Target, an EF0163 family protein from Enterococcus faecalis: TDFSLSESDSKAFSEERTRDTVSETTETSVKEMKVNNKELLQSFGEAYANYSSINDRNEKLKKLMTAECIKKNGIDVKTAVQLSSEGNVETVYQSGDNKYAVILTCKQSGRTIRVLLLASVKDGKISEMTYNTIKQEY

Starting nanobody, numbered sequentially along the chain: QVQLVEYGGGSVQAGGYLRLSCVASGSISSINAMGWYRQAPGKERELVASIDNDGFPLYADSVKGRFTISRDNAKNTVYLQMNSLKPEDTAVYYCAASTGSPGSASYWGQGTQVTVSS

Folding the sequences together gives this model.
Amino acid sequence: TDFSLSESDSKAFSEERTRDTVSETTETSVKEMKVNNKELLQSFGEAYANYSSINDRNEKLKKLMTAECIKKNGIDVKTAVQLSSEGNVETVYQSGDNKYAVILTCKQSGRTIRVLLLASVKDGKISEMTYNTIKQEY
Amino acid sequence: QVQLVEYGGGSVQAGGYLRLSCVASGSISSINAMGWYRQAPGKERELVASIDNDGFPLYADSVKGRFTISRDNAKNTVYLQMNSLKPEDTAVYYCAASTGSPGSASYWGQGTQVTVSS
């Protein structure tokens, strides 16, 4: 039930209604919005896990974040620093209403790191976030 | 909140050197990395170098081999040793601290001018 696309539905109804991945052209249920948020968080995690440069990463992130979140996290800053990342989104958890946790495993500069992203969603965009790394033990 | 204060800017001839320092204070336990950005007149601010809590540095290609970033965790201070300075290094240099990902900045200093004369 990822999306459902009907505008002419009964406007007395705003709850889920269709089956599989829910999506509607003009109206979504709360359940459909939560599924769309998981897709958003998956994309968000993928952008942080896989990039050819920090500029590349930031261009992808700008499409997923509110303007305030972009500015607060420096996503609008360009850099000539070369850093690439190759990794996977391990898990997306919903930790509360519109609050999520995303776990990544990444390889950067020859070392493997794990990342915990905490995020809030507002109007289909990441509105708040933190990025926390866990160092590899030797 | 985190406060960052830069020291060490100034004017030098091409080929010279300067050392910048930045002292962090306040709620510093959340800082994942510190570094330096620069902005020349008419250009966008760019990351010059950063160093994370483990001491792993990142450098812009234009400064590799000439600049060295280091930190003193006991003093909550990050340093930028700038050797073999060139006129194109002229810019306002800003200390930055990140509570997030590589290349992000959450807190900024007020900046210090570096001028390299030919």

All structures and binding outcomes here are computational predictions; none comes from an experiment.

## Mutant 1

With A33→V in CDR1 and P102→V in CDR3, predicted binding is improved. Residue 33 makes no stable contact either way. V102 keeps the proline's backbone hydrogen bond to target R57 but packs against target I54 instead of L83 and Y131, and binder G103 gains a backbone hydrogen bond to target N58. Removing the proline ring may let the loop settle, though neither edit is tested alone. This becomes the parent sequence.

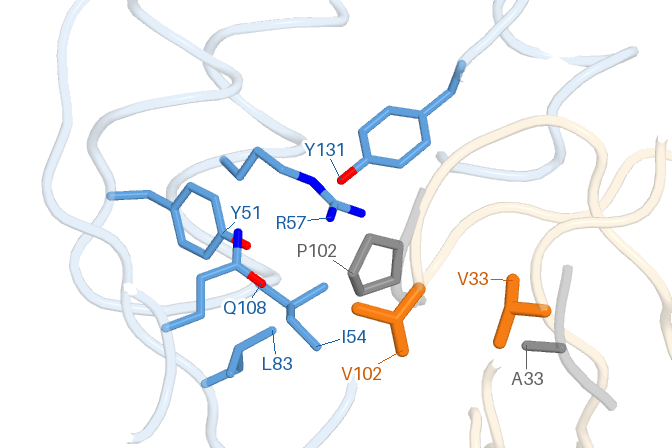
P102→V and A33→V near target I54, R57, L83 and Y131, with old side chains gray, new ones orange and target residues blue. Dashes in these pictures mark polar contacts in a single prediction; only those that persist from model to model count as bonds in the text.

## Mutant 2

N32→S, F56→M and G100→K are predicted to diminish binding sharply, leaving no reliable docking. In the parent sequence, N32 hydrogen-bonds to the backbone of target Y131, F56 in CDR2 rests on target S109 and R111, and G100 grazes Y131. A shorter polar group, a lost ring or a bulky lysine could each be responsible.

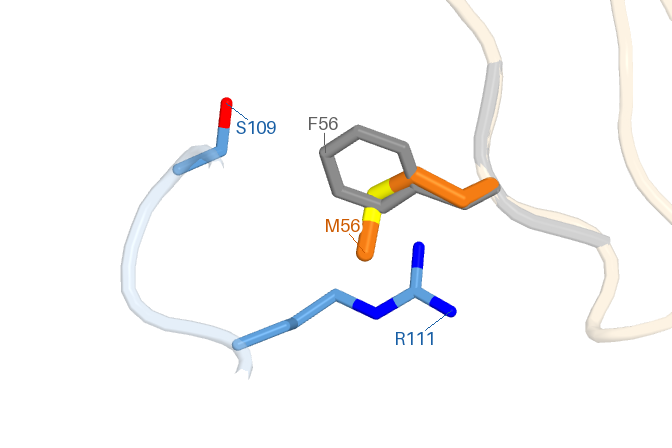
F56→M, overlaid on the parent sequence's pose, beside target S109 and R111.

## Mutant 3

The CDR3 pair S101→L and S106→D comes out behind in the prediction. Leucine packs against target Y48, R57 and Y131 but gives up the serine's hydrogen bond to R57, while D106 only brushes target K72 and N73. Binder G103 loses its bond to target N58, and binder D54 its salt bridge to target K135, so the larger residue may be displacing the loop.

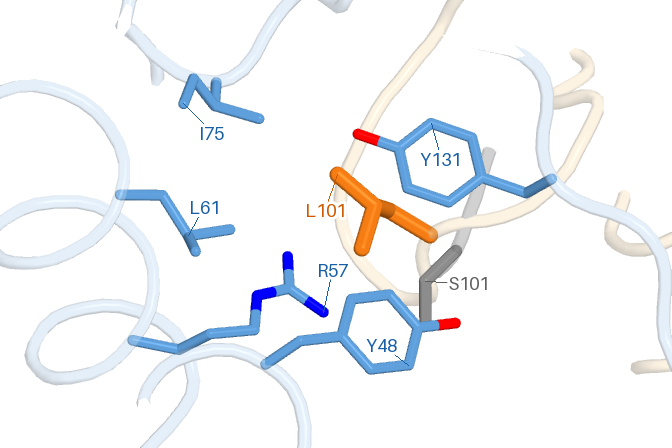
S101→L among target Y48, R57 and Y131.

## Mutant 4

For Y59→L, V102→F and G103→Y, the predicted effect is strongly negative, and the model cannot place the binder with confidence. Y59 sits only loosely by target A80, V81 and Q82. The likelier trouble is adding two aromatic rings where the CDR3 backbone bonds to target R57 and N58.

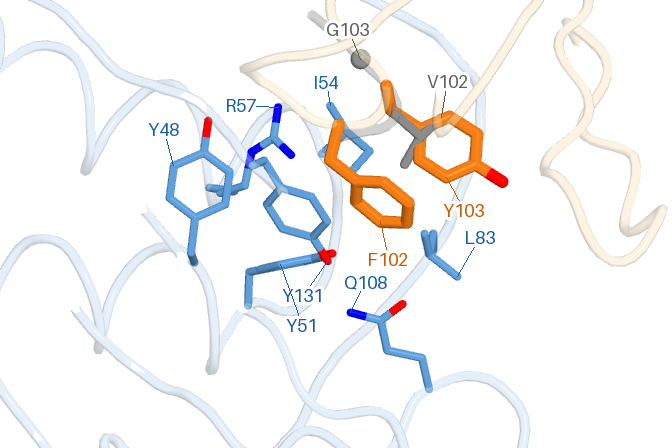
G103→Y and V102→F near target Y48, I54, R57 and Y131.

## Mutant 5

T99→K with S101→A is predicted to stabilize the complex substantially, and both enter the parent sequence. A101 gives up the hydrogen bond to target R57 and packs against target Y48 and Y131; a methyl group plausibly suits these rings better than a hydroxyl. K99 merely grazes Y131, losing the threonine's backbone pairing with it. Binder D61 also leaves target Q82, and binder A105 loses a backbone bond to target N73, so the contacts explain little of so large a gain.

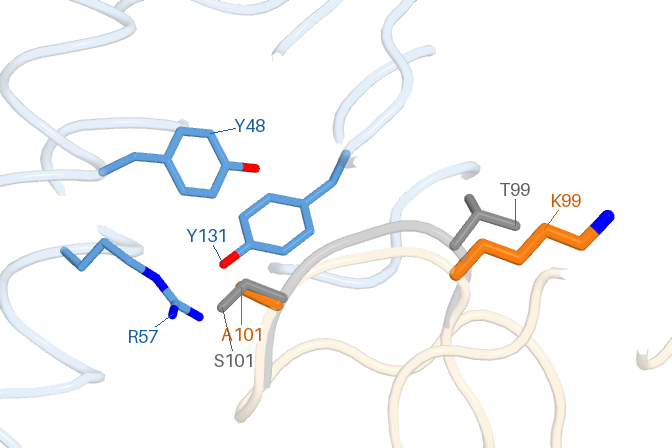
S101→A and T99→K with target Y48, R57 and Y131.

## Mutant 6

Predicted binding is greatly reduced by D52→E, G100→A and A105→G. Although glutamate keeps the charge, the salt bridge from CDR2 to target R111 disappears, suggesting that reach matters too. G105 loses the backbone pairing that alanine makes with target G74, and A100 adds only glancing contact. Binder S104 gains a hydrogen bond to target R57, but G103 loses its bond to target N58.

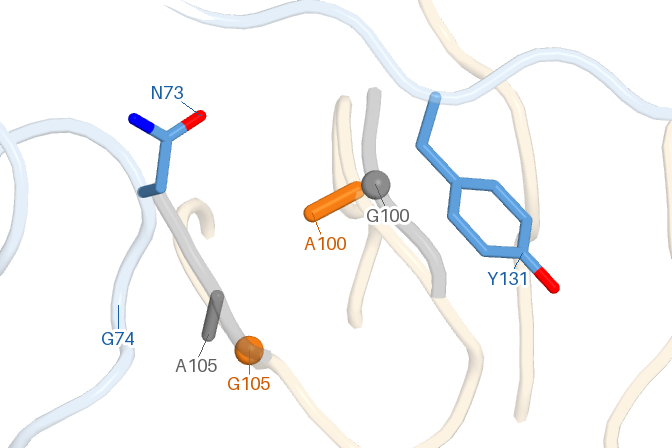
A105→G and G100→A near target N73, G74 and Y131.

## Mutant 7

L58→T and A101→L fall far behind in the prediction, with no dependable bound arrangement. Binder L58 had covered the hydrophobic target residues V81 and L83, and A101 had fitted against target Y48 and Y131. This second setback with leucine at 101 suggests limited room there.

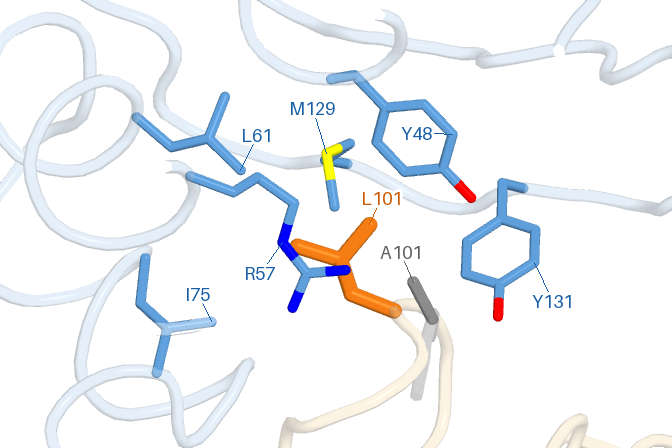
A101→L among target Y48, R57, M129 and Y131.

## Mutant 8

D54→A with S104→P is predicted to destabilize the complex severely, and no convincing pose emerges. Alanine cannot keep the salt bridge to target K135, and proline constrains the loop where S104 lies against target I75. Either could account for the loss.

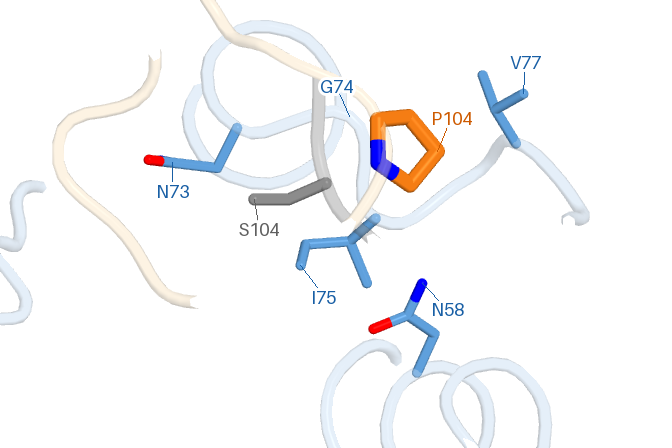
S104→P near target N73, G74, I75 and V77.

## Mutant 9

A101→S and V102→P restore two starting residues, and predicted binding is much reduced. Serine regains its hydrogen bond to target R57 but leaves target Y48. Proline keeps the backbone bond to R57, yet binder N32, G103 and A105 lose their hydrogen bonds to target Y131, N58 and G74, respectively. The alanine–valine pair appears to seat the whole loop better.

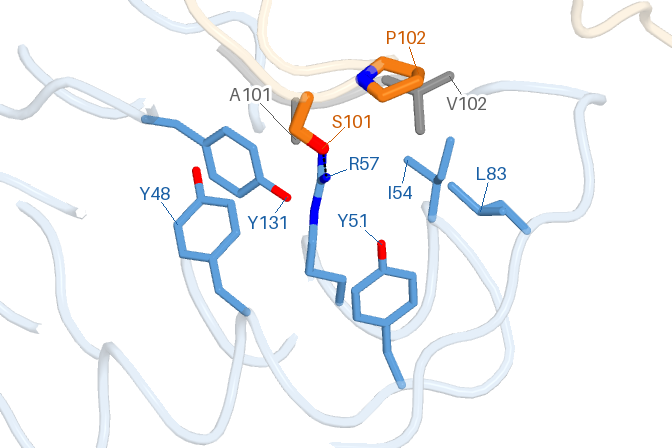
A101→S and V102→P beside target Y48, I54, R57 and Y131.

## Mutant 10

The predicted effect of the CDR2 edits D52→Y and Y59→T is negative. Y52 trades the salt bridge to target R111 for light contacts, and T59 loses a marginal one with target V81. Binder N32 and K99 engage target Y131 more closely, and K99 reaches target T130, apparently without making up for the missing charge pair.

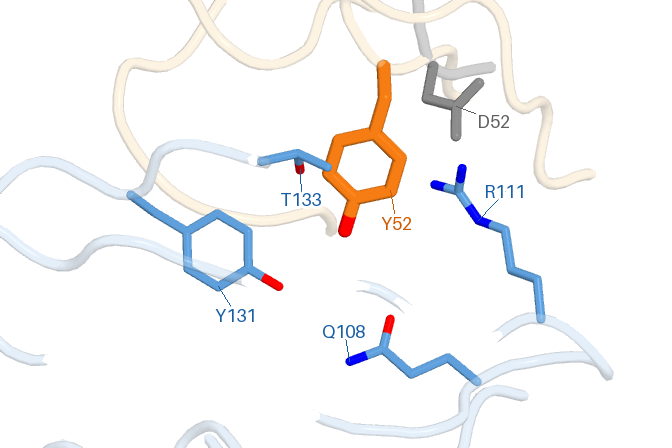
D52→Y near target Q108, R111, Y131 and T133.

## Mutant 11

Together, A101→L and V102→L are predicted to diminish binding markedly. L101 spreads across target Y48, R57, N73 and M129, and L102 reaches target L83. However, the hydrogen bonds from binder N32, G103 and A105 all go. The added bulk probably props the loop away from its backbone partners.

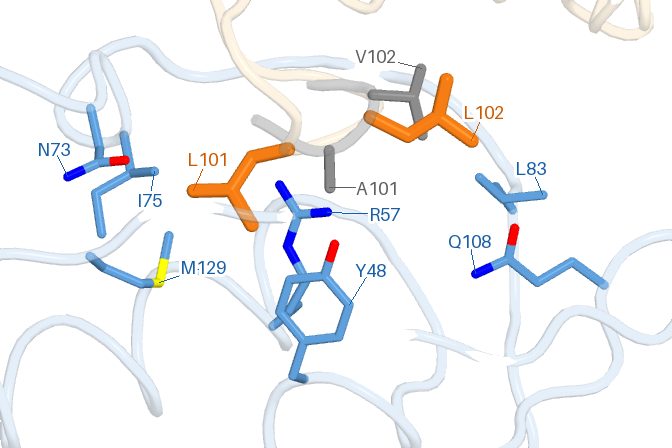
A101→L and V102→L among target Y48, R57, L83 and M129.

## Mutant 12

Y59→E plus V102→E comes out far behind in the prediction. E59 has no lasting contact. E102 keeps the backbone bond to target R57 but lies against target L83 without forming a salt bridge, and binder A101 slips off target Y48. An unpaired charge on a hydrophobic surface is a plausible cost.

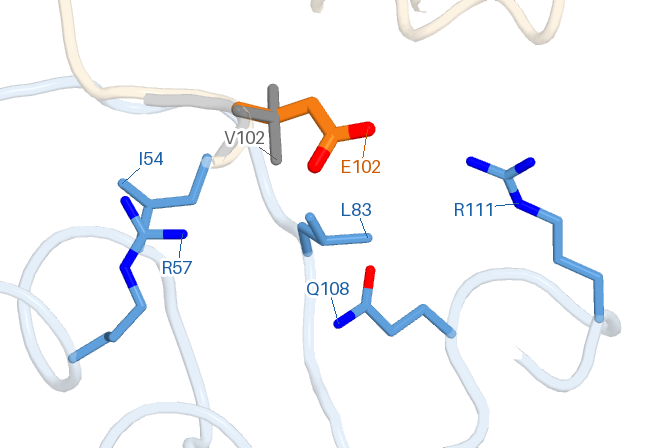
V102→E near target I54, R57, L83 and R111.

## Mutant 13

F56→Y, K99→T and S106→N are predicted to boost binding, and all three join the parent sequence. Y56 still packs on target R111, and T99, like the lysine, only skims target Y131. N106 keeps the hydrogen bond to the backbone of target K72 and adds packing against target N73, the clearest visible gain. Since the lysine proves dispensable, A101 is the likelier source of mutant 5's advance.

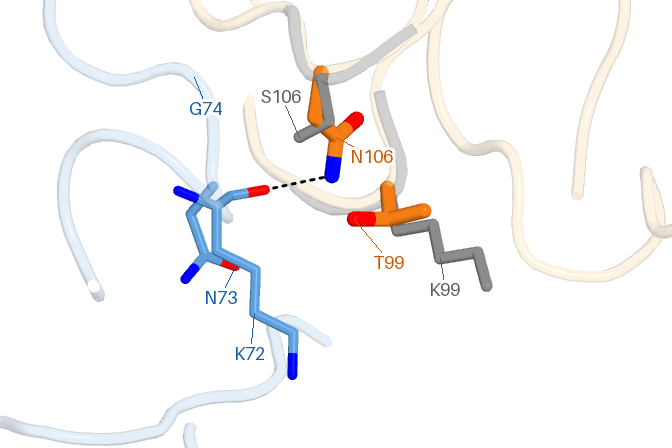
S106→N and K99→T, with target K72, N73 and G74.

## Mutant 14

With D52→N and V102→I, predicted binding is reduced. Isoleucine preserves the backbone bond to target R57. Asparagine is about the size of aspartate but neutral, and the salt bridge to target R111 fades to a faint contact, the most evident explanation.

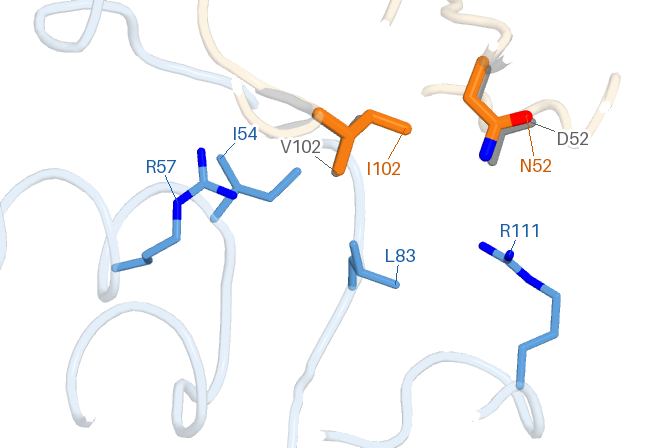
V102→I and D52→N near target I54, R57, L83 and R111.

## Mutant 15

Y56→E and G100→R have a strongly negative predicted effect, with no credible docking. Glutamate offers a complementary charge for target R111 but removes the ring that packed against it. Arginine, like the earlier lysine at 100, puts a long cation where glycine passes target Y131. Their contributions cannot be separated.

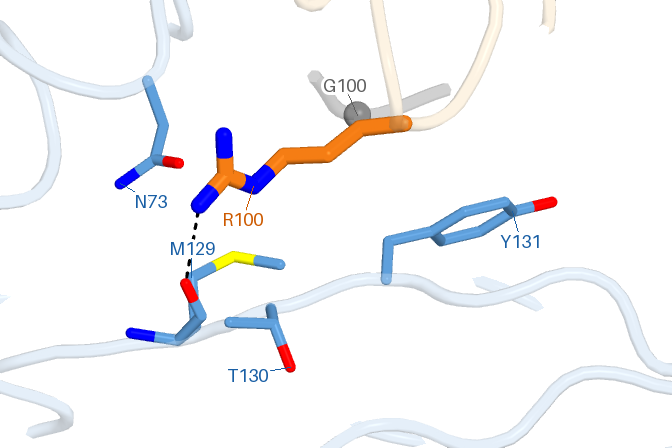
G100→R near target N73, M129, T130 and Y131.

## Mutant 16

L58→N and S104→T come out ahead in the prediction and are carried into the parent sequence. T104 turns several loose contacts into packing against target I75, probably helped by its extra methyl. Binder N58 keeps target V81 but releases L83, so leucine is not essential here. Framework residue E46 now packs against target K78, T79 and A80, suggesting a small shift in seating.

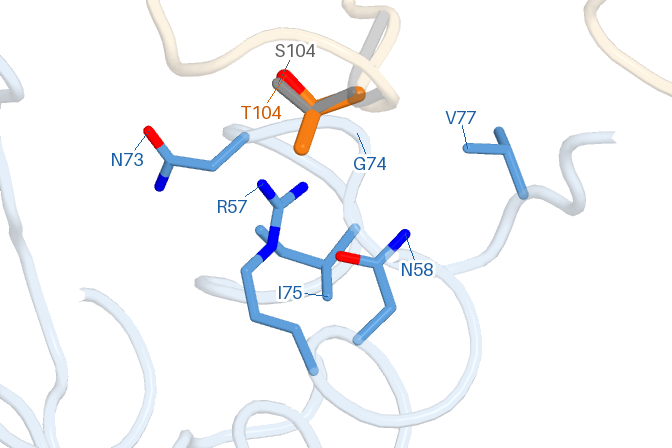
S104→T beside target R57, G74, I75 and V77.

## Mutant 17

T99→I with G100→D is predicted to destabilize the complex considerably. Both new residues barely reach target Y131, and the aspartate finds no charged partner near target Y48. Binder V102 gains contact with target L83, but E46 loses its hold on target K78 through A80. The unpaired carboxylate may be unsettling the pose.

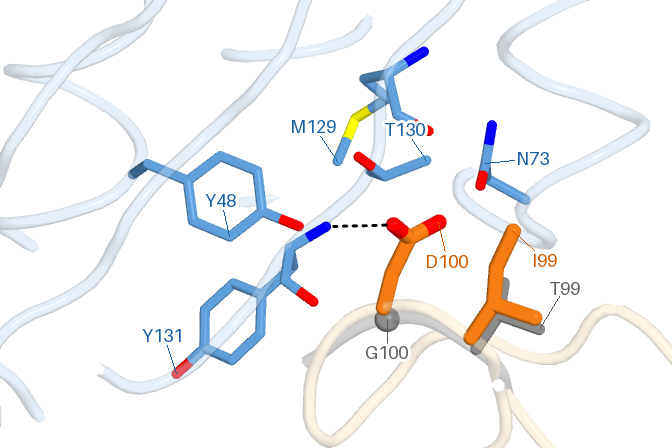
G100→D and T99→I near target Y48, N73 and Y131.

## Mutant 18

After Y56→F and G100→N, predicted binding is essentially unchanged. F56 packs on target S109 and R111. N100 hydrogen-bonds to target Y48 and N73 and packs on Y131, so this position can accept a neutral amide. Binder D54 loses its salt bridge to target K135, perhaps offsetting those gains. The parent sequence stays.

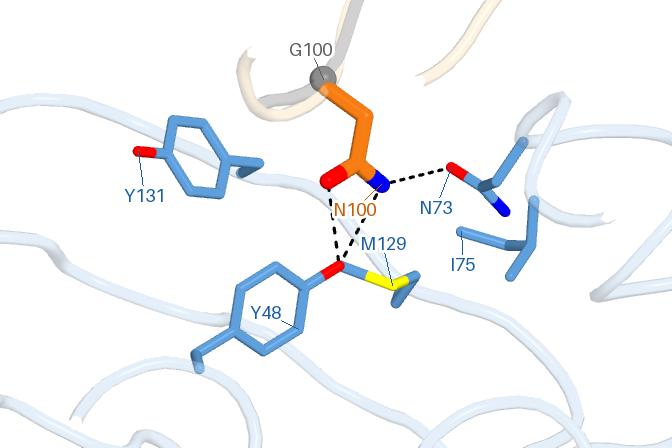
G100→N among target Y48, N73 and Y131.

## What the predictions favor

The best design is mutant 16, predicted to bind far better than the start. It carries A33→V, F56→Y, L58→N, S101→A, P102→V, S104→T and S106→N.

Final sequence: QVQLVEYGGGSVQAGGYLRLSCVASGSISSINVMGWYRQAPGKERELVASIDNDGYPNYADSVKGRFTISRDNAKNTVYLQMNSLKPEDTAVYYCAASTGAVGTANYWGQGTQVTVSS

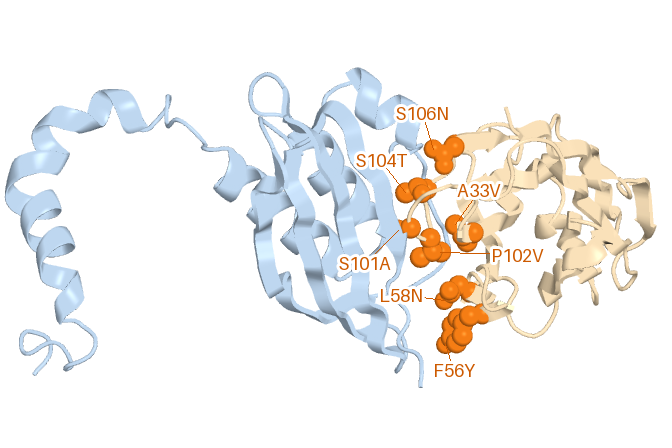
The final complex, with the target pale blue, the binder pale orange and side chains that differ from the start as orange spheres.

The predictions favor a compact CDR3 that preserves its backbone hydrogen bonds: binder V102 to target R57, G103 to target N58, and A105 to target G74. Alanine at 101 suits target Y48 and Y131, valine at 102 meets target I54, threonine at 104 covers target I75, and asparagine at 106 engages target K72 and N73.

In CDR2, they favor aspartates at 52 and 54 facing target R111 and K135, and an aromatic ring at 56 against R111. Binder N32 bonds to the backbone of target Y131, while framework residues Y37, E46, L47, A60 and W108 line the target loop from V77 to V81.

Although every edit was tested in combination, the predictions argue against replacing either aspartate, adding bulk at 101 through 103, placing proline at 102 or 104, or putting charge at 100 or 102, where it finds no evident partner.